The target is a DUF2513 domain-containing protein from Paracoccus alkenifer: MEMGACPYVYLWGMPMRRDDDLIRRLMLDFEASQEFLLVCTPHNQSPHEERLKYYHLKLLADAGLLEESGSRGGIFRMTNAGHDFCAAIRDDAAWARTKAAAASVSGVGLSLLRDISMAFLRKKLSDLGVPLD

The starting design is a 68-residue minibinder: NSFTDEQLDEMFAQELANAAEDLHEYAEKLGGLDEKQIGRLVKKEYKQLKKRYALIKKAQKEAAEAAN

Predicted structure:
Amino acid sequence: MEMGACPYVYLWGMPMRRDDDLIRRLMLDFEASQEFLLVCTPHNQSPHEERLKYYHLKLLADAGLLEESGSRGGIFRMTNAGHDFCAAIRDDAAWARTKAAAASVSGVGLSLLRDISMAFLRKKLSDLGVPLD
Amino acid sequence: NSFTDEQLDEMFAQELANAAEDLHEYAEKLGGLDEKQIGRLVKKEYKQLKKRYALIKKAQKEAAEAAN
């Protein structure tokens, strides 16, 4: 019965149901849309999925992967760091490795998830003989 | 709690107007956004709001029937 108690419910200050696969999907979908901006302005009556989407967009903005604008907020642009993140996680195997590494450390924040994904990309380039600084 | 269809229509219209206003403000202040791009974004928002309000209406109907 208590199988519905999610292990991802953390203390305050940790992601409250942060869904890393949703993070990946939002970023990749936005980049693929070819639109300059993403508009997301839910209110308290909006379906749960839309409020959860907005929460994740705010986390992405806090991490510098998106930039939020507008007098009411809710207008998002992808930053260059956001494009770099998309490149690092676009491959399913790369994403699986990123999640596996993050799962070995409790409380991985979005900035660290970004750093893990970039570290795997740098290692892959090094293994292919690409000089890195 | 529950909203009439007229109230939902007014909310829909206001949210769409707000999105259009905010996009035009963005274009005025930051540049890089023309009327064709704004039109596409407003059309996407219209479709998303249409889905949102259909879901709100469905949830209200289901909640009202469960209360019986």

The site consists largely of target loops. Phe36, Leu37 and Val39 form a hydrophobic patch with Ile75 from a nearby strand, while Glu35, His43, Gln45, Glu50, Ser69 and Arg72 offer polar partners. The binder meets this surface mainly with two helices. All structures and outcomes here come from computation, and none was measured experimentally.

## Candidate 1: Q37M

Q37M is a poorer predicted binder than the starting design, our first baseline. Gln37, in the binder's second helix, only grazes target Phe36. Methionine could suit an aromatic neighbor, but this complex cannot be modelled reliably, so the cause is unclear.

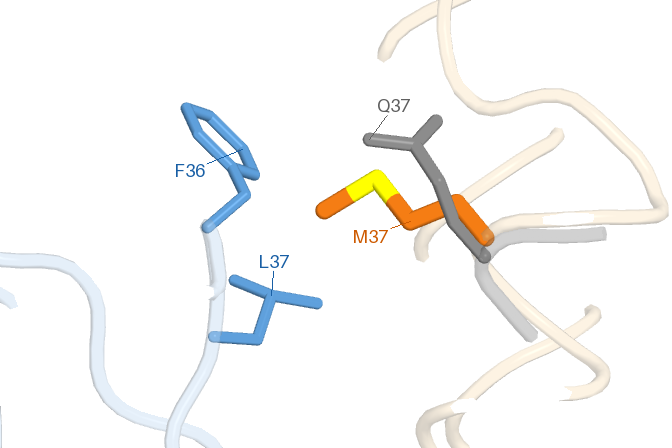
Q37M near target Phe36 and Leu37, with the old side chain in gray, the new one in orange and target residues in blue. Dashes in these pictures mark polar contacts in a single prediction; some don't hold up in repeat predictions, and the text doesn't count them.

## Candidate 2: Y26A

With Y26A, predicted binding is reduced. Tyr26, in the first helix, lies against target Leu37, Ser69 and Ile75, whereas alanine reaches only Leu37. Binder Asp22 and Leu23 pick up contacts nearby, but these apparently cannot replace the broad surface of the ring.

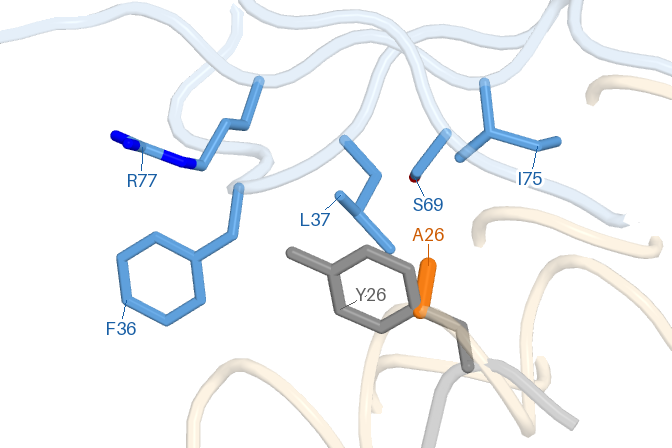
Y26A with target Phe36, Leu37, Ser69, Ile75 and Arg77.

## Candidate 3: L30K

L30K is predicted to bind far better. Leu30, in the first helix, hardly reaches target Ser69, while lysine forms a hydrogen bond with it. A long side chain with a polar tip probably suits this hydroxyl better than a branched hydrocarbon does. The mutation is kept, and this design becomes the baseline.

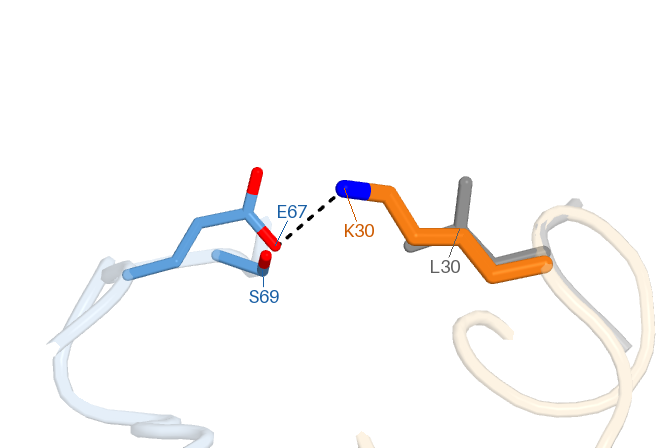
L30K beside target Glu67 and Ser69.

## Candidate 4: R52I

R52I is predicted to destabilize the complex greatly. From the second helix, Arg52 hydrogen-bonds to target Ser46 and the Thr41 backbone, and forms a salt bridge with Glu50. Isoleucine rests against target Pro47 and Glu50 but can make none of those polar links, which likely explains the loss.

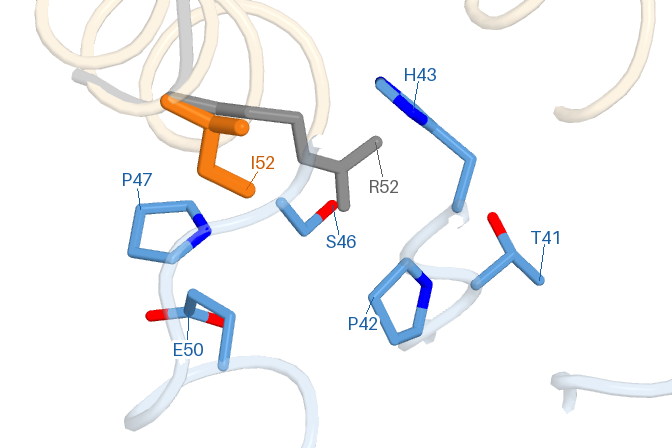
R52I among target Thr41, Pro42, His43, Ser46, Pro47 and Glu50.

## Candidate 5: L33Y

L33Y is expected to be a weaker binder. Leu33, in the loop between the binder's helices, touches target Phe36 and Leu37. Tyrosine keeps only Phe36, and binder Lys30 loses its hydrogen bond to target Ser69. Despite small gains elsewhere, the ring seems to fit less well.

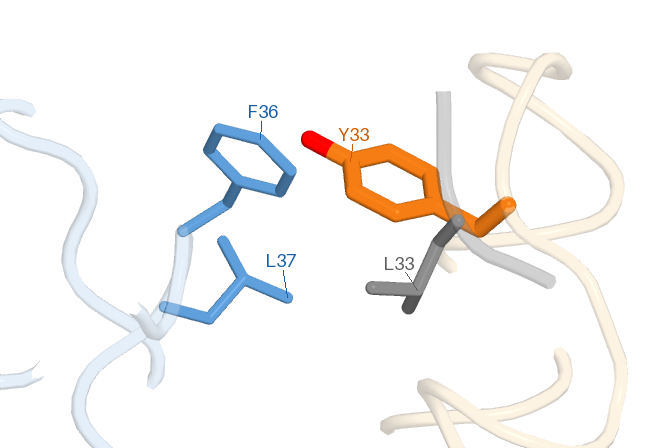
L33Y next to target Phe36 and Leu37.

## Candidate 6: E15Y

Predicted binding is sharply reduced by E15Y. Glu15, in the first helix, hydrogen-bonds to target His43. The tyrosine variant yields no trustworthy arrangement of the two chains, so we can only suspect that a bulky, neutral ring is a poor substitute for the carboxylate.

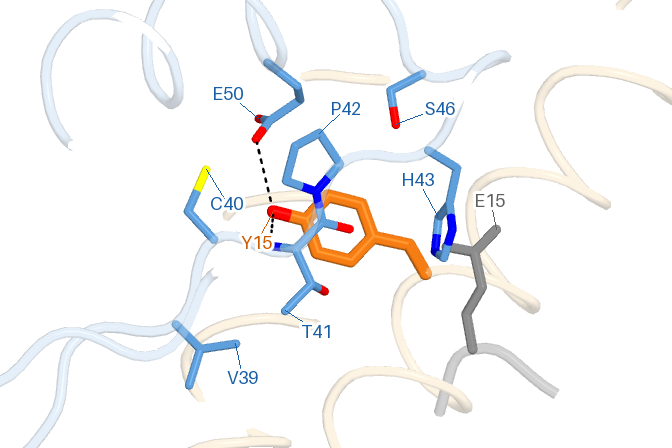
E15Y with target Val39, Cys40, Thr41, Pro42, His43, Ser46 and Glu50.

## Candidate 7: E45K

E45K is a much poorer predicted binder. Binder Glu45, in the second helix, just brushes target Val39 and Thr41. Lysine adds a hydrogen bond to Thr41, but binder Asn18 loses one to target Arg72, and binder Leu33 and Arg52 lose some packing. The charge reversal may unsettle more than its new bond repays.

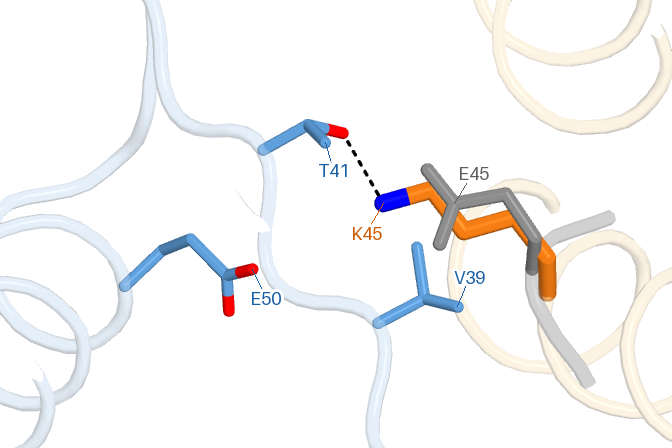
E45K near target Val39, Thr41 and Glu50.

## Candidate 8: L23Y

L23Y is predicted to bind far worse. Leu23, in the first helix, sits against target Val39 in the hydrophobic patch. Tyrosine may be too large for this space, although the modelled complex is too uncertain to show its contacts.

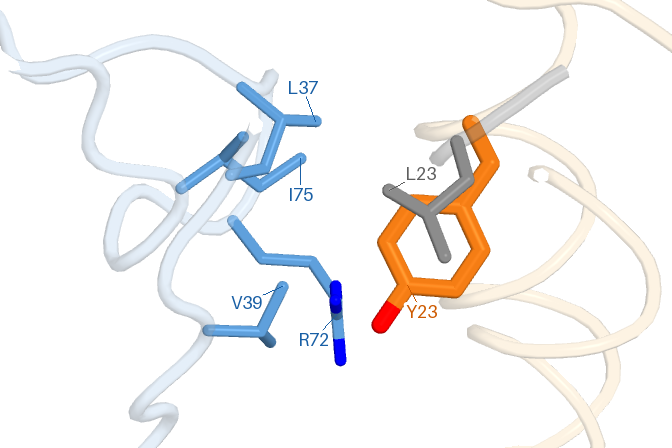
L23Y with target Leu37, Val39, Arg72 and Ile75.

## Candidate 9: E15K

E15K is expected to be a much weaker binder. Lysine gives up the glutamate's hydrogen bond to target His43, instead lying along Thr41 and His43 and bonding to the Pro42 backbone. Binder Leu55 also leaves target Pro47. Together with E15Y, this suggests that an acidic partner for His43 matters more than extra contact.

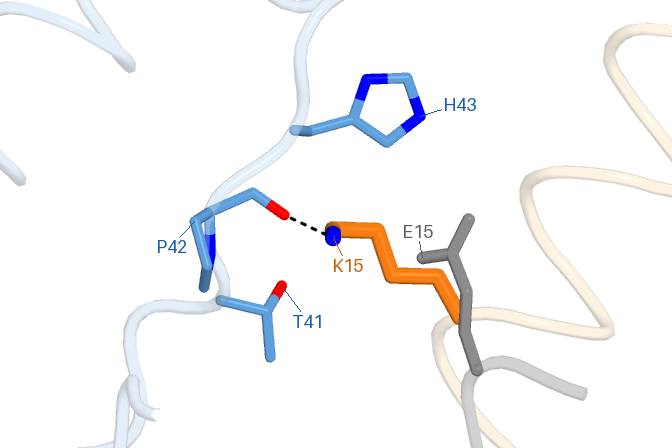
E15K beside target Thr41, Pro42 and His43.

## Candidate 10: R40E

With R40E, predicted binding is greatly reduced. Arg40, in the second helix, lies against target Glu35 and forms a salt bridge with it. Glutamate makes no lasting contact with the target, and binder Leu33 slips off target Phe36. Replacing an attractive charge pair with two like charges is the probable cause.

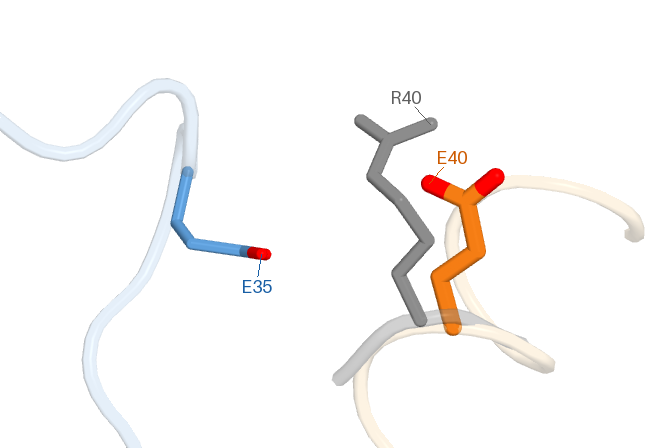
R40E opposite target Glu35.

## Candidate 11: D22Y

D22Y leaves predicted binding essentially unchanged. Asp22, in the first helix, forms a salt bridge with target Arg72, whereas tyrosine lies against Thr41, Arg72 and Gly73. The binder shifts, gaining contacts with target Pro42, His43 and Pro47, while its Glu15 and Asn18 lose their hydrogen bonds. Gains and losses appear to cancel, and the baseline keeps aspartate.

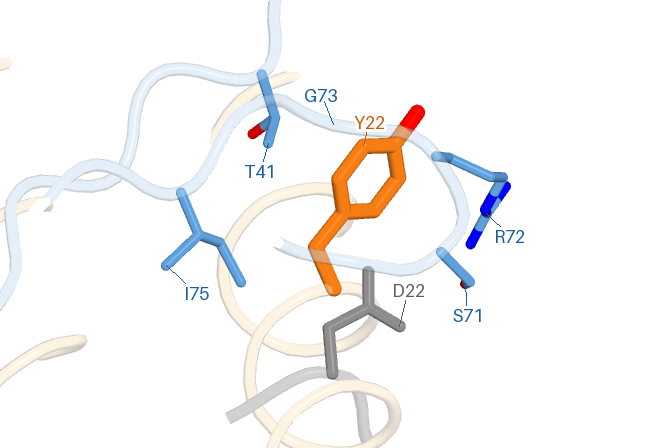
D22Y with target Thr41, Ser71, Arg72, Gly73 and Ile75.

## Candidate 12: L23F

L23F is predicted to destabilize the complex severely. As with tyrosine, no dependable model emerges to show what replaces leucine's contact with target Val39. Phenylalanine lacks the hydroxyl, so the size or shape of the ring is the likelier problem in both variants.

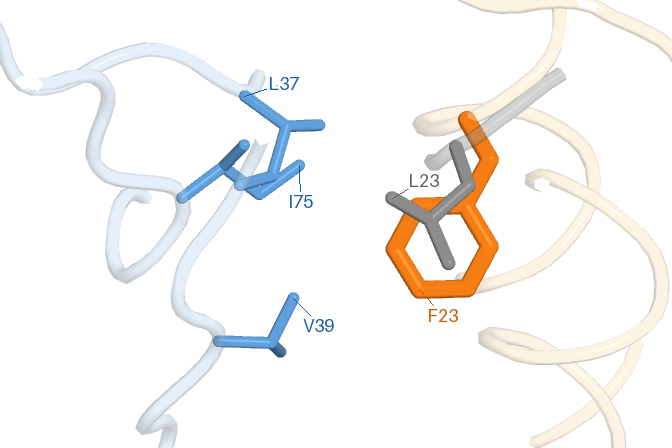
L23F near target Leu37, Val39 and Ile75.

## Candidate 13: L33W

L33W is a far poorer predicted binder. Tryptophan retains both of leucine's partners, target Phe36 and Leu37. However, binder Tyr26 loses contact with Phe36, and the bond from binder Lys30 to target Ser69 disappears, as it does with L33Y. Extra bulk in this loop seems to disturb the neighboring end of the first helix.

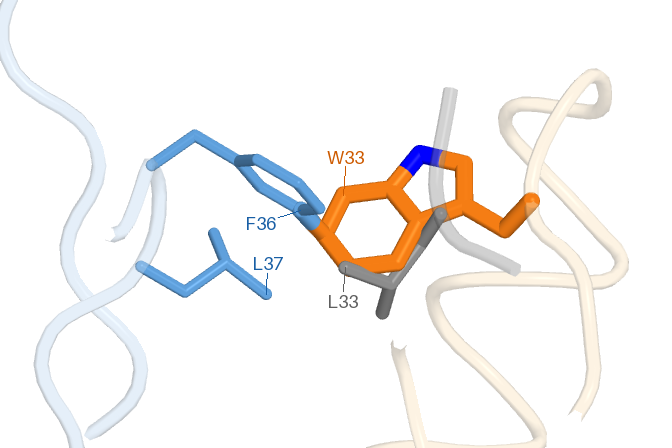
L33W against target Phe36 and Leu37.

## Candidate 14: N18F

N18F is predicted to bind worse. Asn18, in the first helix, both touches and hydrogen-bonds to target Arg72, while phenylalanine only touches it. Other contacts rearrange: binder Lys44 gains a salt bridge to target Glu35, and binder Tyr26 leaves target Ile75. The missing hydrogen bond plausibly contributes to the decline.

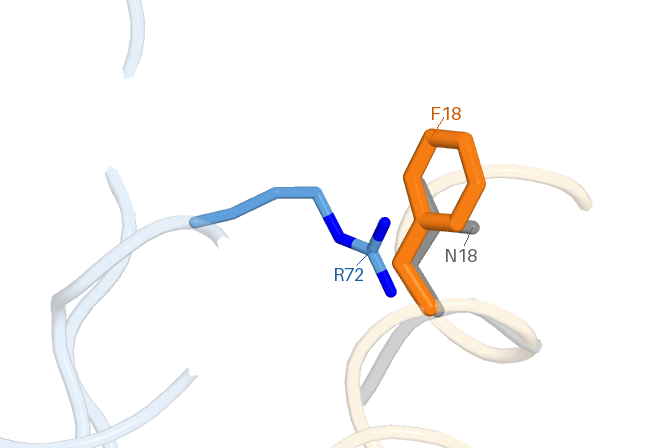
N18F beside target Arg72.

## Candidate 15: F3Y

For F3Y, predicted binding stays about the same. Phe3, in the binder's N-terminal loop, makes marginal contact with target Gln45 in the baseline. Tyrosine settles against it more fully, but the added hydroxyl finds no hydrogen bond with the target. The mutation is not carried forward.

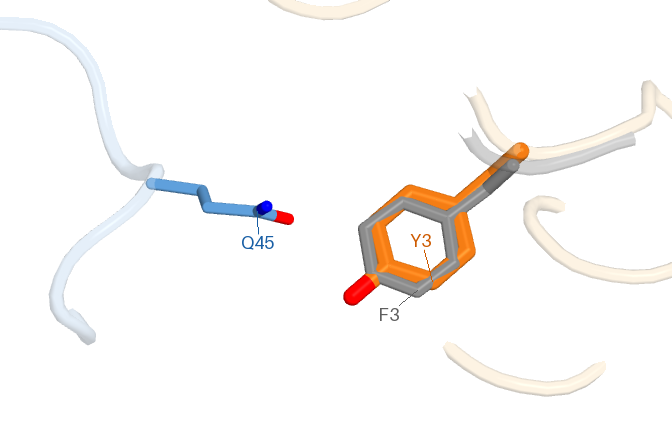
F3Y next to target Gln45.

## Candidate 16: I56V

I56V is expected to be a far weaker binder. Ile56, in the second helix, lightly touches target His43 and Gln45 in the baseline, and valine, one carbon smaller, skims only Gln45. The contacts do not explain so large an effect.

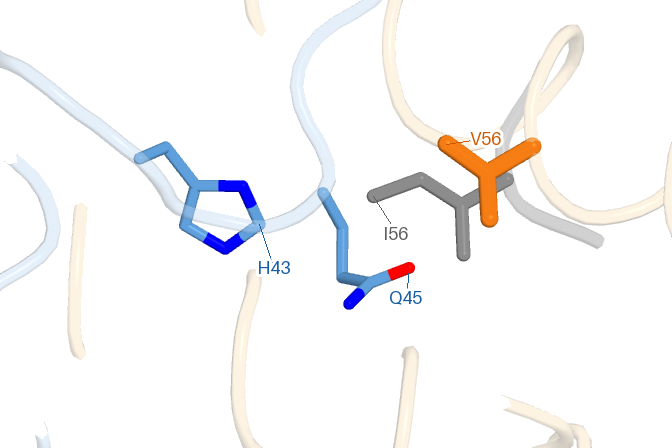
I56V near target His43 and Gln45.

## Candidate 17: E15D

With E15D, predicted binding is improved. Aspartate keeps the hydrogen bond to target His43 on a shorter side chain, and binder Arg52 now bonds to His43 too. Binder Met11 and Asp22 gain contacts with target Gln45 and Ile75, respectively, while binder Leu33 loses target Phe36. The shorter acid may let the helices sit more snugly around His43. This design becomes the baseline.

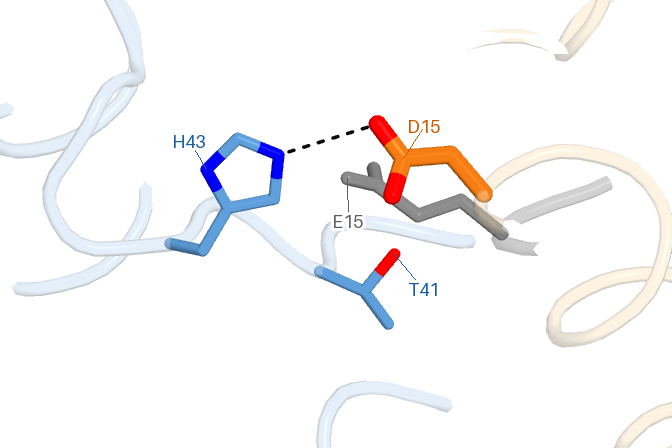
E15D with target Thr41 and His43.

## The final design

The best design overall carries L30K+E15D. It is predicted to bind far better than the starting design, and its interface is modelled with confidence.

Its sequence is: NSFTDEQLDEMFAQDLANAAEDLHEYAEKKGGLDEKQIGRLVKKEYKQLKKRYALIKKAQKEAAEAAN

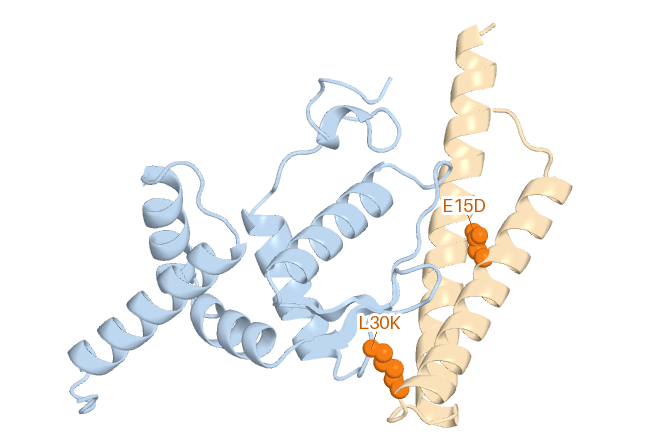
The whole final complex, with the target in pale blue, the binder in pale orange and the side chains that differ from the start as orange spheres.

## What this target wants from a binder

The predictions favor a closely fitted hydrophobic patch with well-matched polar groups around it. The target surface formed by Phe36, Leu37, Val39 and Ile75 is best served by a broad ring at binder position 26 and leucines at 23 and 33. Aromatic replacements for either leucine reduce predicted binding.

Among the binder's polar positions, the models favor a short acid at 15 for target His43, a hydrogen-bonding Asn18 for target Arg72, and Lys30 for target Ser69. Arg40 supplies a positive charge for target Glu35, and Arg52 does so for target Glu50 while also bonding to the loop around His43. Binder positions 3 and 22 tolerate tyrosine without a predicted gain.

The changes to avoid, on these predictions, are reversing the charge at binder positions 15, 40 or 45, placing rings at 15 or 18, making 52 hydrophobic, and trimming Tyr26. Binder Gln37 and Ile56 are also best retained on present evidence, even though their contacts look minor.